Researcher: The target is the site-specific recombinase XerD from Enterobacterales, possibly just one domain: MLQMLTLATKQPRRKITRQRLNLEEWKRIFAIADANHRYLGNAMLLAIVTGQRLGDISKMKFSDIWDDHLHVIQEKTGSKIAIPLSLRCDAIDWCLRDVVARCRDYAVSLYMVHFFRATSMAERGAQVKSNTITMNFSKARDKAEINWGDGTPATFHEQRSLSERLYETQGVDTKKLLGHKSQRQTDQYHDDRGKDWIRIM

The starting binder is a nanobody, numbered sequentially along its chain: QVQLVESGGGLVQAEGSLRLSCLVSGDYFILGGLGWYRQAPGKQREFVARIRGGGSTEYADSVRGRFTISKDNSKKTLYLQMGSLQPEDTAVYYCRLSSDSDYWGQGTQVTVSS

This is the structural model for those sequences.
């Protein structure tokens, strides 16, 4: 019985290997993404410079900046990190302060990644949600006509591992930046609102 | 593939002005560091000015206050406005894009006569 069921069952799913995103590919995608939607270029810059996940990037607010740091409570892990505005990704020569300044346009918004112009679906200054960012990233990526070989094309998420690899060559503590829990004890500080933050050096 | 093409060099009298241009082809213009370097005969290439992706600028002490670096993203062009030129500014000026690799233009000659 079991052997016949095994022989008659569905074929195993094909192994899906998501391709690593390298910097050259990232730059090609960025050029298209930024031309299509400036908020998408801003989201990609935030992803590379901060190393944070898409959901956290979509929720970043200008009010999260104080004490010359961007404060992030990571949705997935609960980790609380403080990223200095002076943090620079040398490979693209952008610091976080300048990325934040780019996100401040003439549209009033609470969110760093926001619509500049009203659309039929969203008001000027409205938050760009994660699914919109993902869909438009995929469109820009596909338009770049990159050969992904046997794997599936890179998604927005692969920017996080690219950011980690770029910062490792700079000596940045990527474990703290990505919020891996092994780094909680010695670099925390307490704010006046009763929260403890991991300061990124 | 990135290409950098400088233009605008020439012969100018001391205290004169000149504007250099660098056309950057490819999709990388707003990414990486853009800058100007120069090399006089018999000397090593030296830093002149740089503009970062976010727009901040840096100058060598020898040119601060006399030279202004700028860029036009829509034209993918880097500029160096040179004022109060002196004979010691005579050099070949090179445009540089620095990112995961260094890209250099072929240079443009600036000659300042006394």
């Amino acid at each position: 019985m079991l052997q016949m069921l095994t022989l008659a069952t569905k074929q195993p799913r094909r192994k899906i290997t998501r391709q690593r995103l390298n910097l050259e590919e990232w730059k090609r995608i960025f050029a298209i993404a930024d031309a299509n939607h400036r908020y998408l270029g801003n989201a990609m810059l935030l992803a590379i410079v901060t190393g944070q996940r898409l959901g956290d990037i979509s929720k970043m607010k200008f009010s999260d900046i104080w004490d010359d740091h961007l404060h992030v409570i990571q949705e997935k892990t609960g980790s609380k990190i403080a990223i200095p505005l002076s943090l620079r990704c040398d490979a693209i020569d952008w610091c976080l302060r300048d990325v934040v300044a780019r996100c401040r346009d003439y549209a009033v918004s609470l969110y760093m990644v926001h619509f500049f112009r009203a659309t039929s679906m969203a008001e000027r200054g409205a938050q760009v949600k994660s699914n919109t960012i993902t869909m438009n990233f995929s469109k820009a990526r596909d338009k770049a006509e990159i050969n992904w070989g046997d794997g599936t094309p890179a998604t927005f998420h692969e920017q996080r591992s690219l950011s980690e690899r770029l910062y490792e060559t700079q000596g940045v503590d990527t474990k703290k930046l990505l919020g891996h829990k092994s780094q909680r004890q010695t670099d925390q500080y307490h704010d006046d609102r009763g929260k403890d933050w991991i300061r990124i050096m | 593939q990135v290409q950098l093409v400088e233009s605008g060099g020439g012969l100018v009298q001391a205290e004169g002005s000149l504007r250099l241009s660098c056309l950057v082809s490819g999709d990388y213009f707003i990414l990486g560091g853009l800058g100007w370097y120069r090399q006089a005969p018999g000397k090593q290439r030296e830093f002149v000015a740089r503009i970062r992706g976010g727009g901040s600028t840096e100058y060598a002490d020898s040119v601060r206050g006399r030279f202004t670096i700028s860029k036009d993203n829509s034209k993918k062009t880097l500029y160096l406005q040179m004022g109060s030129l002196q004979p010691e500014d005579t050099a070949v000026y090179y445009c540089r894009l620095s990112s995961d690799s260094d890209y250099w233009g072929q240079g443009t000659q600036v000659t300042v006569s006394s």

How does it sit?

Modeller: All structures and outcomes here are computed, not measured. CDR1 rests against the target's Trp26, Lys27 and Phe30 and, with CDR2, hydrogen-bonds to its Ile92–Trp94 loop. CDR3 reaches target Leu23 and Lys27. Each mutant alters the parent, meaning the best binder so far.

Researcher: Binder Asp27 touches target Ala31, Leu31 packs against target Trp26, Lys27 and Phe30, and Ser99 hydrogen-bonds to that lysine. Your call on p.Asp27Val, p.Leu31Gln and p.Ser99Ala: keep, cut or indifferent?

Modeller: Cut; predicted binding worsens sharply, with no reliable pose. Polar glutamine may suit the aromatic patch poorly.

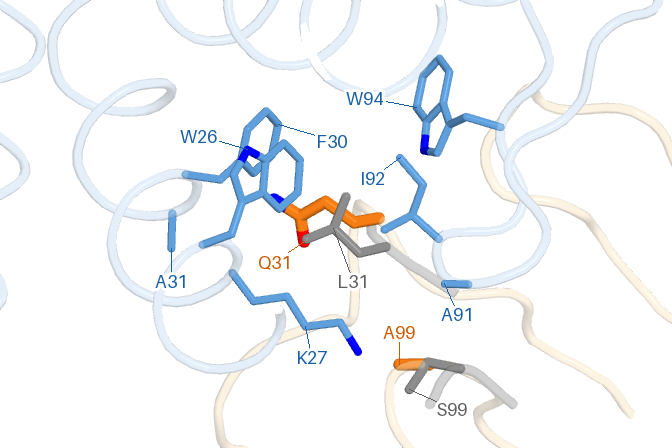
Changes p.Leu31Gln and p.Ser99Ala overlaid near target Trp26, Lys27 and Phe30, with old side chains gray, new ones orange and target residues blue. Only one of the repeated predictions is pictured each time, with dashes for its possible hydrogen bonds; a bond that most other predictions lack is treated as absent in the text.

Researcher: Binder Ile30, like Leu31, touches target Phe30. The backbones of binder Ile30, Gly32 and Gly53 bond to target Trp94, Ile92 and Asp93, respectively. Is binding lower or higher after p.Ile30Tyr, p.Leu31Ile, p.Gly32Ala and p.Gly53Met?

Modeller: Much lower, by prediction, and placement is uncertain. A side chain at 53 might crowd the backbone pairing.

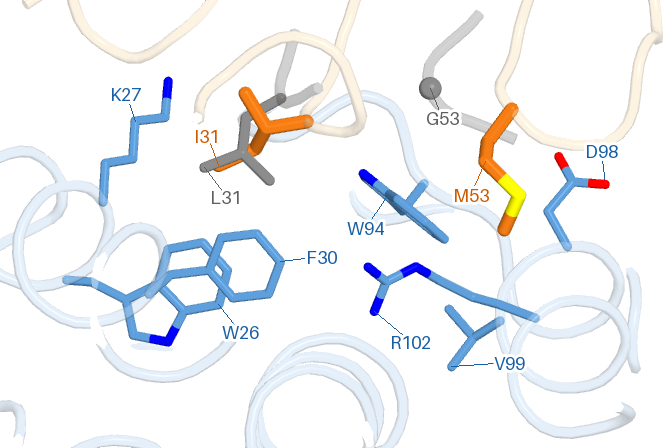
Changes p.Leu31Ile and p.Gly53Met near target Phe30 and Trp94.

Researcher: Binder Gly54 grazes target Trp94 and Asp98, while Asp100 forms a salt bridge with target Lys27. Do p.Ile30Phe, p.Gly54Ser and p.Asp100Gly strengthen the hold?

Modeller: No, modelled binding gets far weaker, with no dependable pose. Removing the charge pair could contribute.

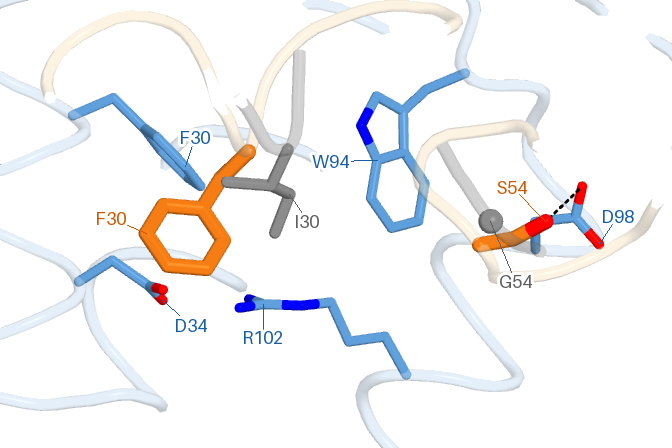
Changes p.Ile30Phe and p.Gly54Ser near target Phe30, Trp94 and Asp98.

Researcher: Binder Tyr28 hydrogen-bonds to target Glu24 and leans on Lys27. With p.Tyr28Phe, p.Gly54Ser and p.Asp100Leu, would binding stay the same?

Modeller: No, it is expected to fall steeply. Phenylalanine lacks the hydroxyl and leucine the charge, but no trustworthy pose shows which matters.

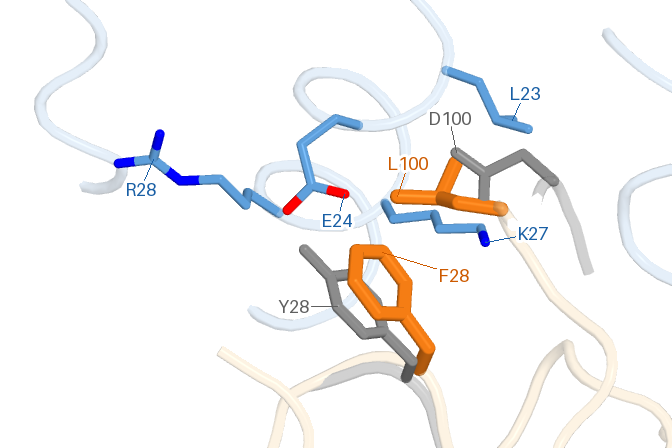
Changes p.Asp100Leu and p.Tyr28Phe overlaid near target Glu24 and Lys27.

Researcher: What's your call on p.Tyr28Phe, p.Ile30Ser, p.Gly32Phe and p.Gly53Thr, the last three at positions bonding to the target's loop?

Modeller: Cut; computed binding is far worse and the pose unresolved. Serine presumably offers target Phe30 less hydrophobic surface than isoleucine.

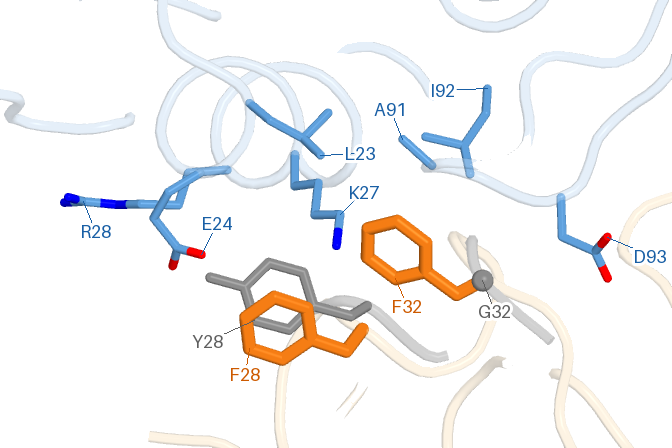
Changes p.Gly32Phe and p.Tyr28Phe overlaid near target Lys27 and Ile92.

Researcher: Lower or higher after p.Asp27Phe, p.Tyr28His, p.Leu31Ile and p.Gly54Met? The first three old residues face the target's helix around Lys27.

Modeller: Predicted binding is much lower. Without a credible pose, contacts cannot explain it.

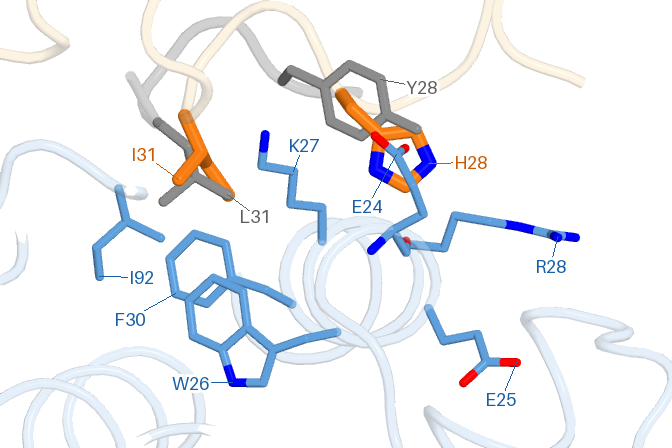
Changes p.Leu31Ile and p.Tyr28His near target Glu24, Trp26 and Phe30.

Researcher: Do p.Tyr28Phe, p.Ile30Ser and p.Gly32Phe strengthen binding if Gly53 stays to pair with target Asp93?

Modeller: No, it is again modelled as far weaker, with no settled pose. This trio does harm even without the threonine.

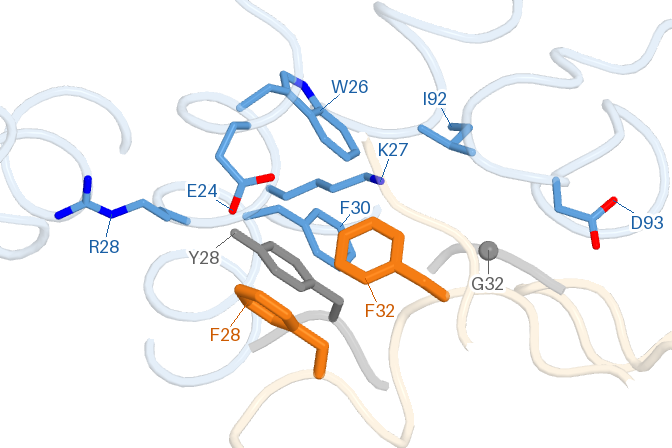
Changes p.Tyr28Phe and p.Gly32Phe near target Glu24, Lys27 and Ile92.

Researcher: Binder Gly33 only brushes target Asp93. Would p.Tyr28Phe, p.Gly33Ser and p.Gly54Ser leave binding unchanged?

Modeller: No, a large decrease is predicted. The placement is unreliable, and the cause is unclear.

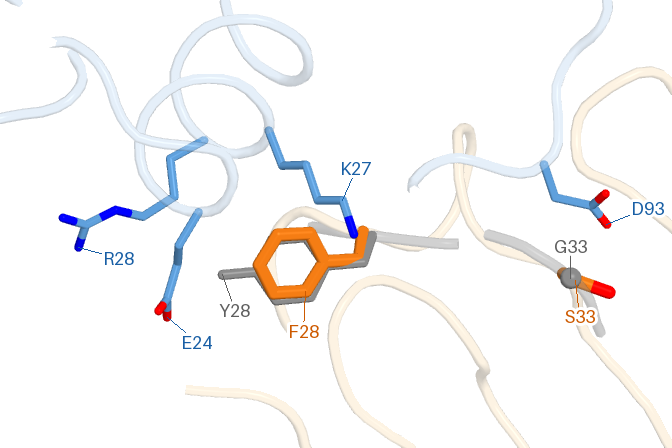
Changes p.Tyr28Phe and p.Gly33Ser near target Glu24 and Asp93.

Researcher: Binder Arg52 forms a salt bridge with target Asp93 but lies near the like-charged target Arg88. Keep or cut p.Tyr28Val, p.Arg52Ala, p.Gly53Leu and p.Ser99Asp?

Modeller: Cut; expected binding worsens greatly, leaving no convincing pose. Alanine cannot bond to Asp93 through its side chain, and leucine may obstruct the neighbouring backbone.

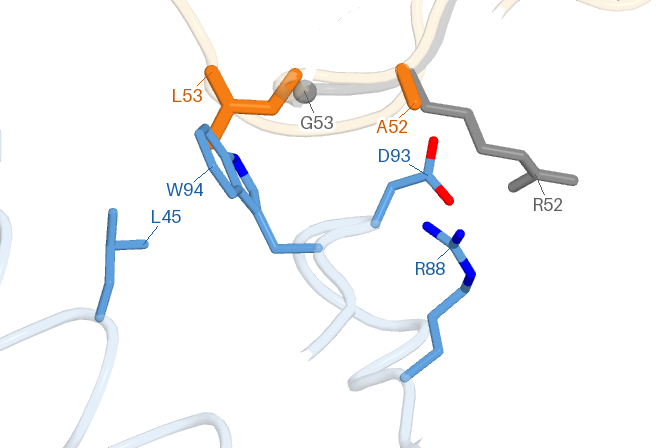
Changes p.Gly53Leu and p.Arg52Ala overlaid near target Arg88 and Asp93.

Researcher: Binder residues 52–54 run along target Asp93 and Trp94. Is binding lower or higher with p.Tyr28Asn, p.Arg52Gly, p.Gly53Leu and p.Gly54Leu?

Modeller: Far lower in the prediction, with no clear placement. Two leucines may be too bulky for this close approach.

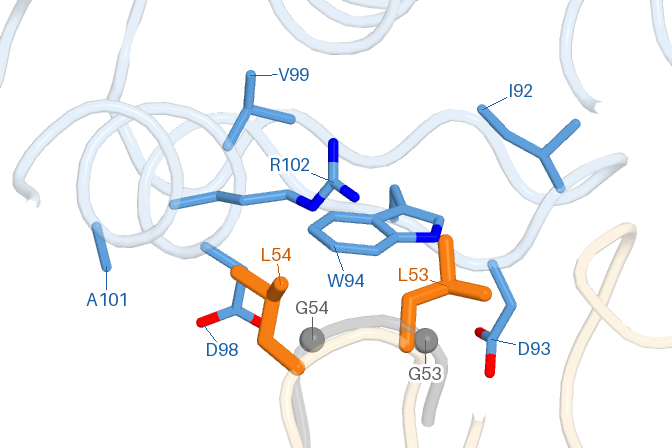
Changes p.Gly54Leu and p.Gly53Leu overlaid near target Asp93, Trp94 and Asp98.

Researcher: Do p.Tyr28Leu, p.Ile30Phe and p.Gly53Arg, facing target Glu24, Phe30 and Asp93 respectively, tighten the hold?

Modeller: No, computed binding is much weaker and the pose doubtful. Arginine complements aspartate in charge, but may not fit here.

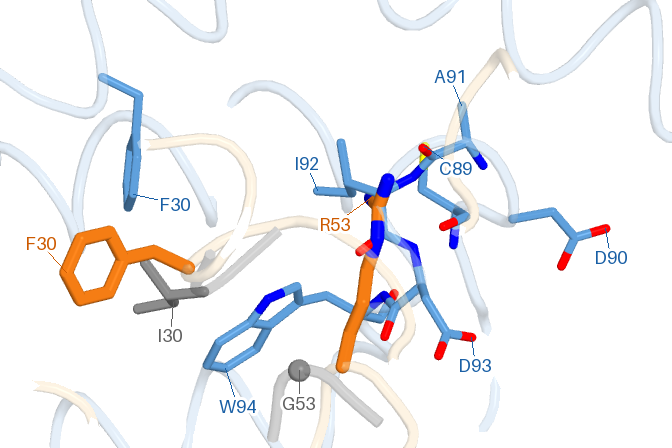
Changes p.Gly53Arg and p.Ile30Phe overlaid near target Phe30 and Asp93.

Researcher: The parent still has Tyr28 bonded to target Glu24, Leu31 on the aromatic patch, Gly32 paired with target Ile92 and Arg52 with target Asp93. Would binding stay the same with p.Tyr28Ala, p.Leu31Ile, p.Gly32Gln and p.Arg52His?

Modeller: No, it is predicted to increase, making this the parent. Ala28 still touches target Lys27. Ile31 keeps the packing and takes over Ile30's backbone bond to target Trp94. Gln32 hydrogen-bonds to target Lys27 and the backbone of target Ala91, while Gly33 now pairs with target Ile92. His52 hydrogen-bonds to target Asp93.

Glutamine's reach and the removal of a positive charge near target Arg88 plausibly outweigh lost bonds from binder Tyr28 and Ser99, though no change is tested alone.

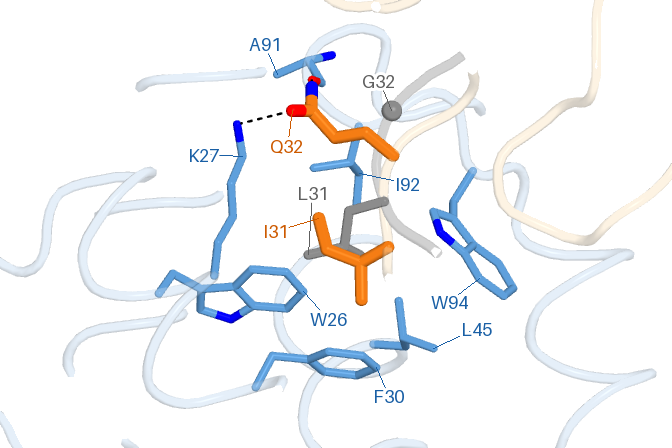
Changes p.Leu31Ile and p.Gly32Gln near target Lys27, Phe30, Ala91 and Trp94.

Researcher: In this parent, Arg50 skims target Asp93, Ser98 rests against it, and Asp100 lies near target Asp90. Your call on p.Arg50Phe, p.Gly53Leu, p.Ser98Thr and p.Asp100Glu?

Modeller: Cut; modelled binding drops heavily, with no reliable pose. Glutamate retains the potential repulsion, and leucine may again crowd position 53.

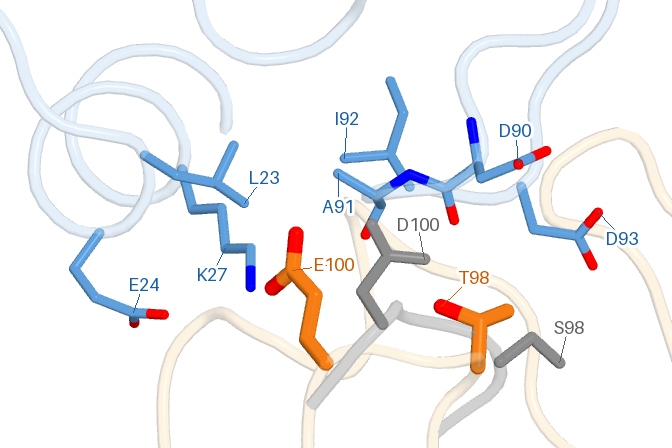
Changes p.Asp100Glu and p.Ser98Thr overlaid near target Asp90 and Asp93.

Researcher: Binder Gln32 bridges target Lys27 and Ala91. Lower or higher after p.Gln32Phe, p.Gly33Ser, p.Gly53Ile and p.Ser98Thr?

Modeller: Much lower, as computed, and placement is uncertain. Phenylalanine cannot make glutamine's hydrogen bonds, which may add to crowding at 53.

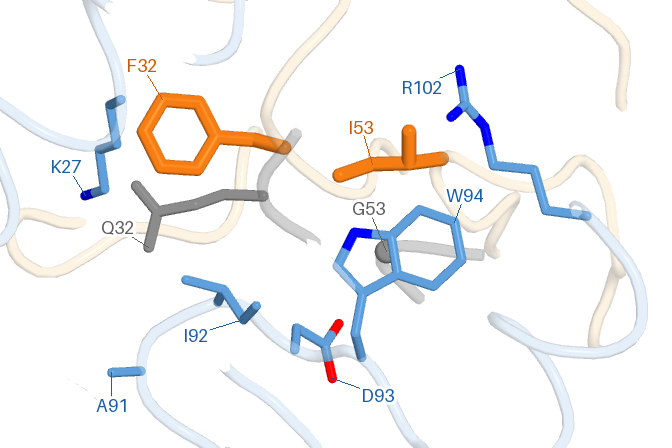
Changes p.Gln32Phe and p.Gly53Ile near target Lys27, Ala91 and Asp93.

Researcher: Binder Ser99 now touches target Ala91. Do p.Arg50Ile, p.Gly53Phe and p.Ser99Asp strengthen binding?

Modeller: No, it is expected to weaken greatly, without a dependable pose. The acidic target loop may disfavor both losing arginine and gaining aspartate.

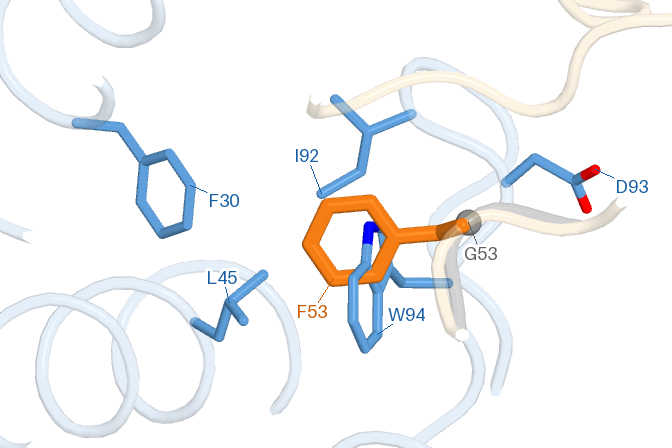
Change p.Gly53Phe overlaid near target Ile92, Asp93 and Trp94.

Researcher: Binder Gly33 and Gly53 pair with the target loop's backbone, and Gly54 lies just beside it. Would p.Gly33Ile, p.Gly53Val and p.Gly54Tyr leave binding the same?

Modeller: No, predicted binding plunges and no pose is convincing. Three bulky groups probably keep the backbones apart.

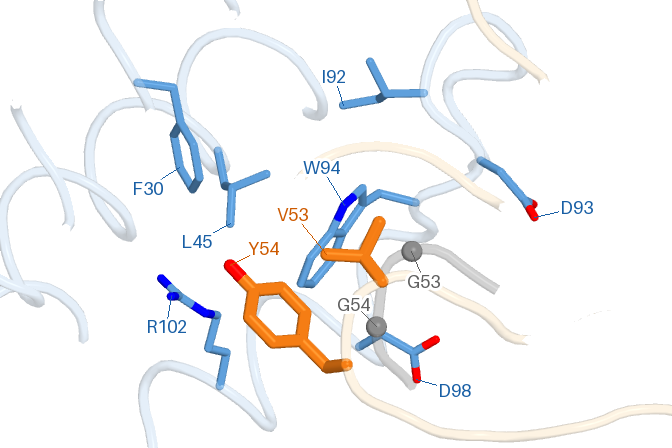
Changes p.Gly54Tyr and p.Gly53Val overlaid near target Asp93, Trp94 and Asp98.

Researcher: Binder Ile30 now scarcely reaches target Phe30, Ile31 covers the aromatic patch, and Gly33 pairs with target Ile92. Keep, cut or indifferent on p.Ile30Leu, p.Ile31Phe and p.Gly33Ser?

Modeller: Keep; predicted binding improves, and all three carry forward. The pose shifts. Leu30 packs against target Phe30 and bonds through its backbone to target Trp94. Phe31 contacts target Trp26, Lys27, Phe30, Ile92 and Trp94. Ser33, Gly53, Gly54 and Ser56 gain backbone-mediated bonds, the first three with target Asp93 and the last with target Asp98. Gln32 loses its bond to target Lys27, and binder Asp27 its packing.

The ring probably fills the hydrophobic patch better, but credit belongs to the set.

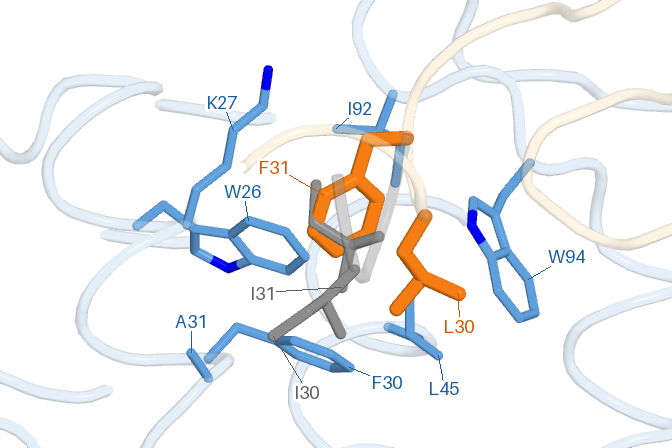
Changes p.Ile31Phe and p.Ile30Leu near target Trp26, Phe30, Ile92 and Trp94.

Researcher: Which design is best overall?

Modeller: That one, combining p.Tyr28Ala, p.Ile30Leu, p.Leu31Phe, p.Gly32Gln, p.Gly33Ser and p.Arg52His. It is predicted to bind far better than the start, with moderate confidence in the interface: QVQLVESGGGLVQAEGSLRLSCLVSGDAFLFQSLGWYRQAPGKQREFVARIHGGGSTEYADSVRGRFTISKDNSKKTLYLQMGSLQPEDTAVYYCRLSSDSDYWGQGTQVTVSS

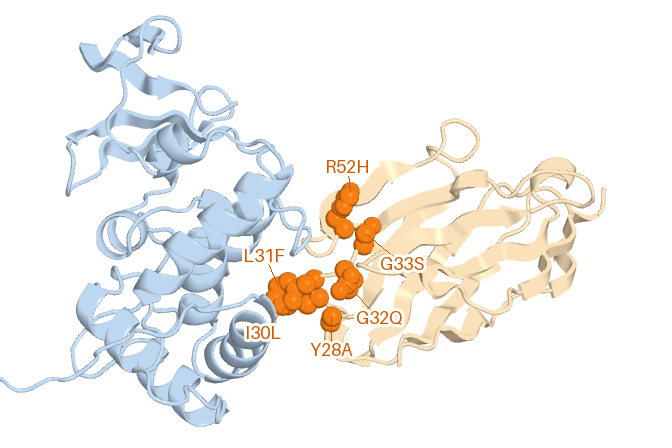
The final complex, target pale blue and binder pale orange, with side chains differing from the start as orange spheres.

Researcher: What does this target want from a binder?

Modeller: The predictions favor hydrophobic side chains at binder positions 30 and 31, here leucine and phenylalanine, against the patch formed by target Trp26, Phe30, Ile92 and Trp94. They also favor hydrogen bonds around target Asp93, from a small residue at 33, histidine at 52 and the backbone of Gly53 and Gly54, with Ser56 reaching target Asp98. Position 28 can be small, and 32 accepts glutamine.

They argue against polar residues at 30 or 31, phenylalanine at 32, and replacing Gly53 or Gly54. Every such mutant fares far worse, though always with other changes present. These warnings are tentative, since p.Leu31Ile and p.Gly33Ser each appear in both worse and better mutants.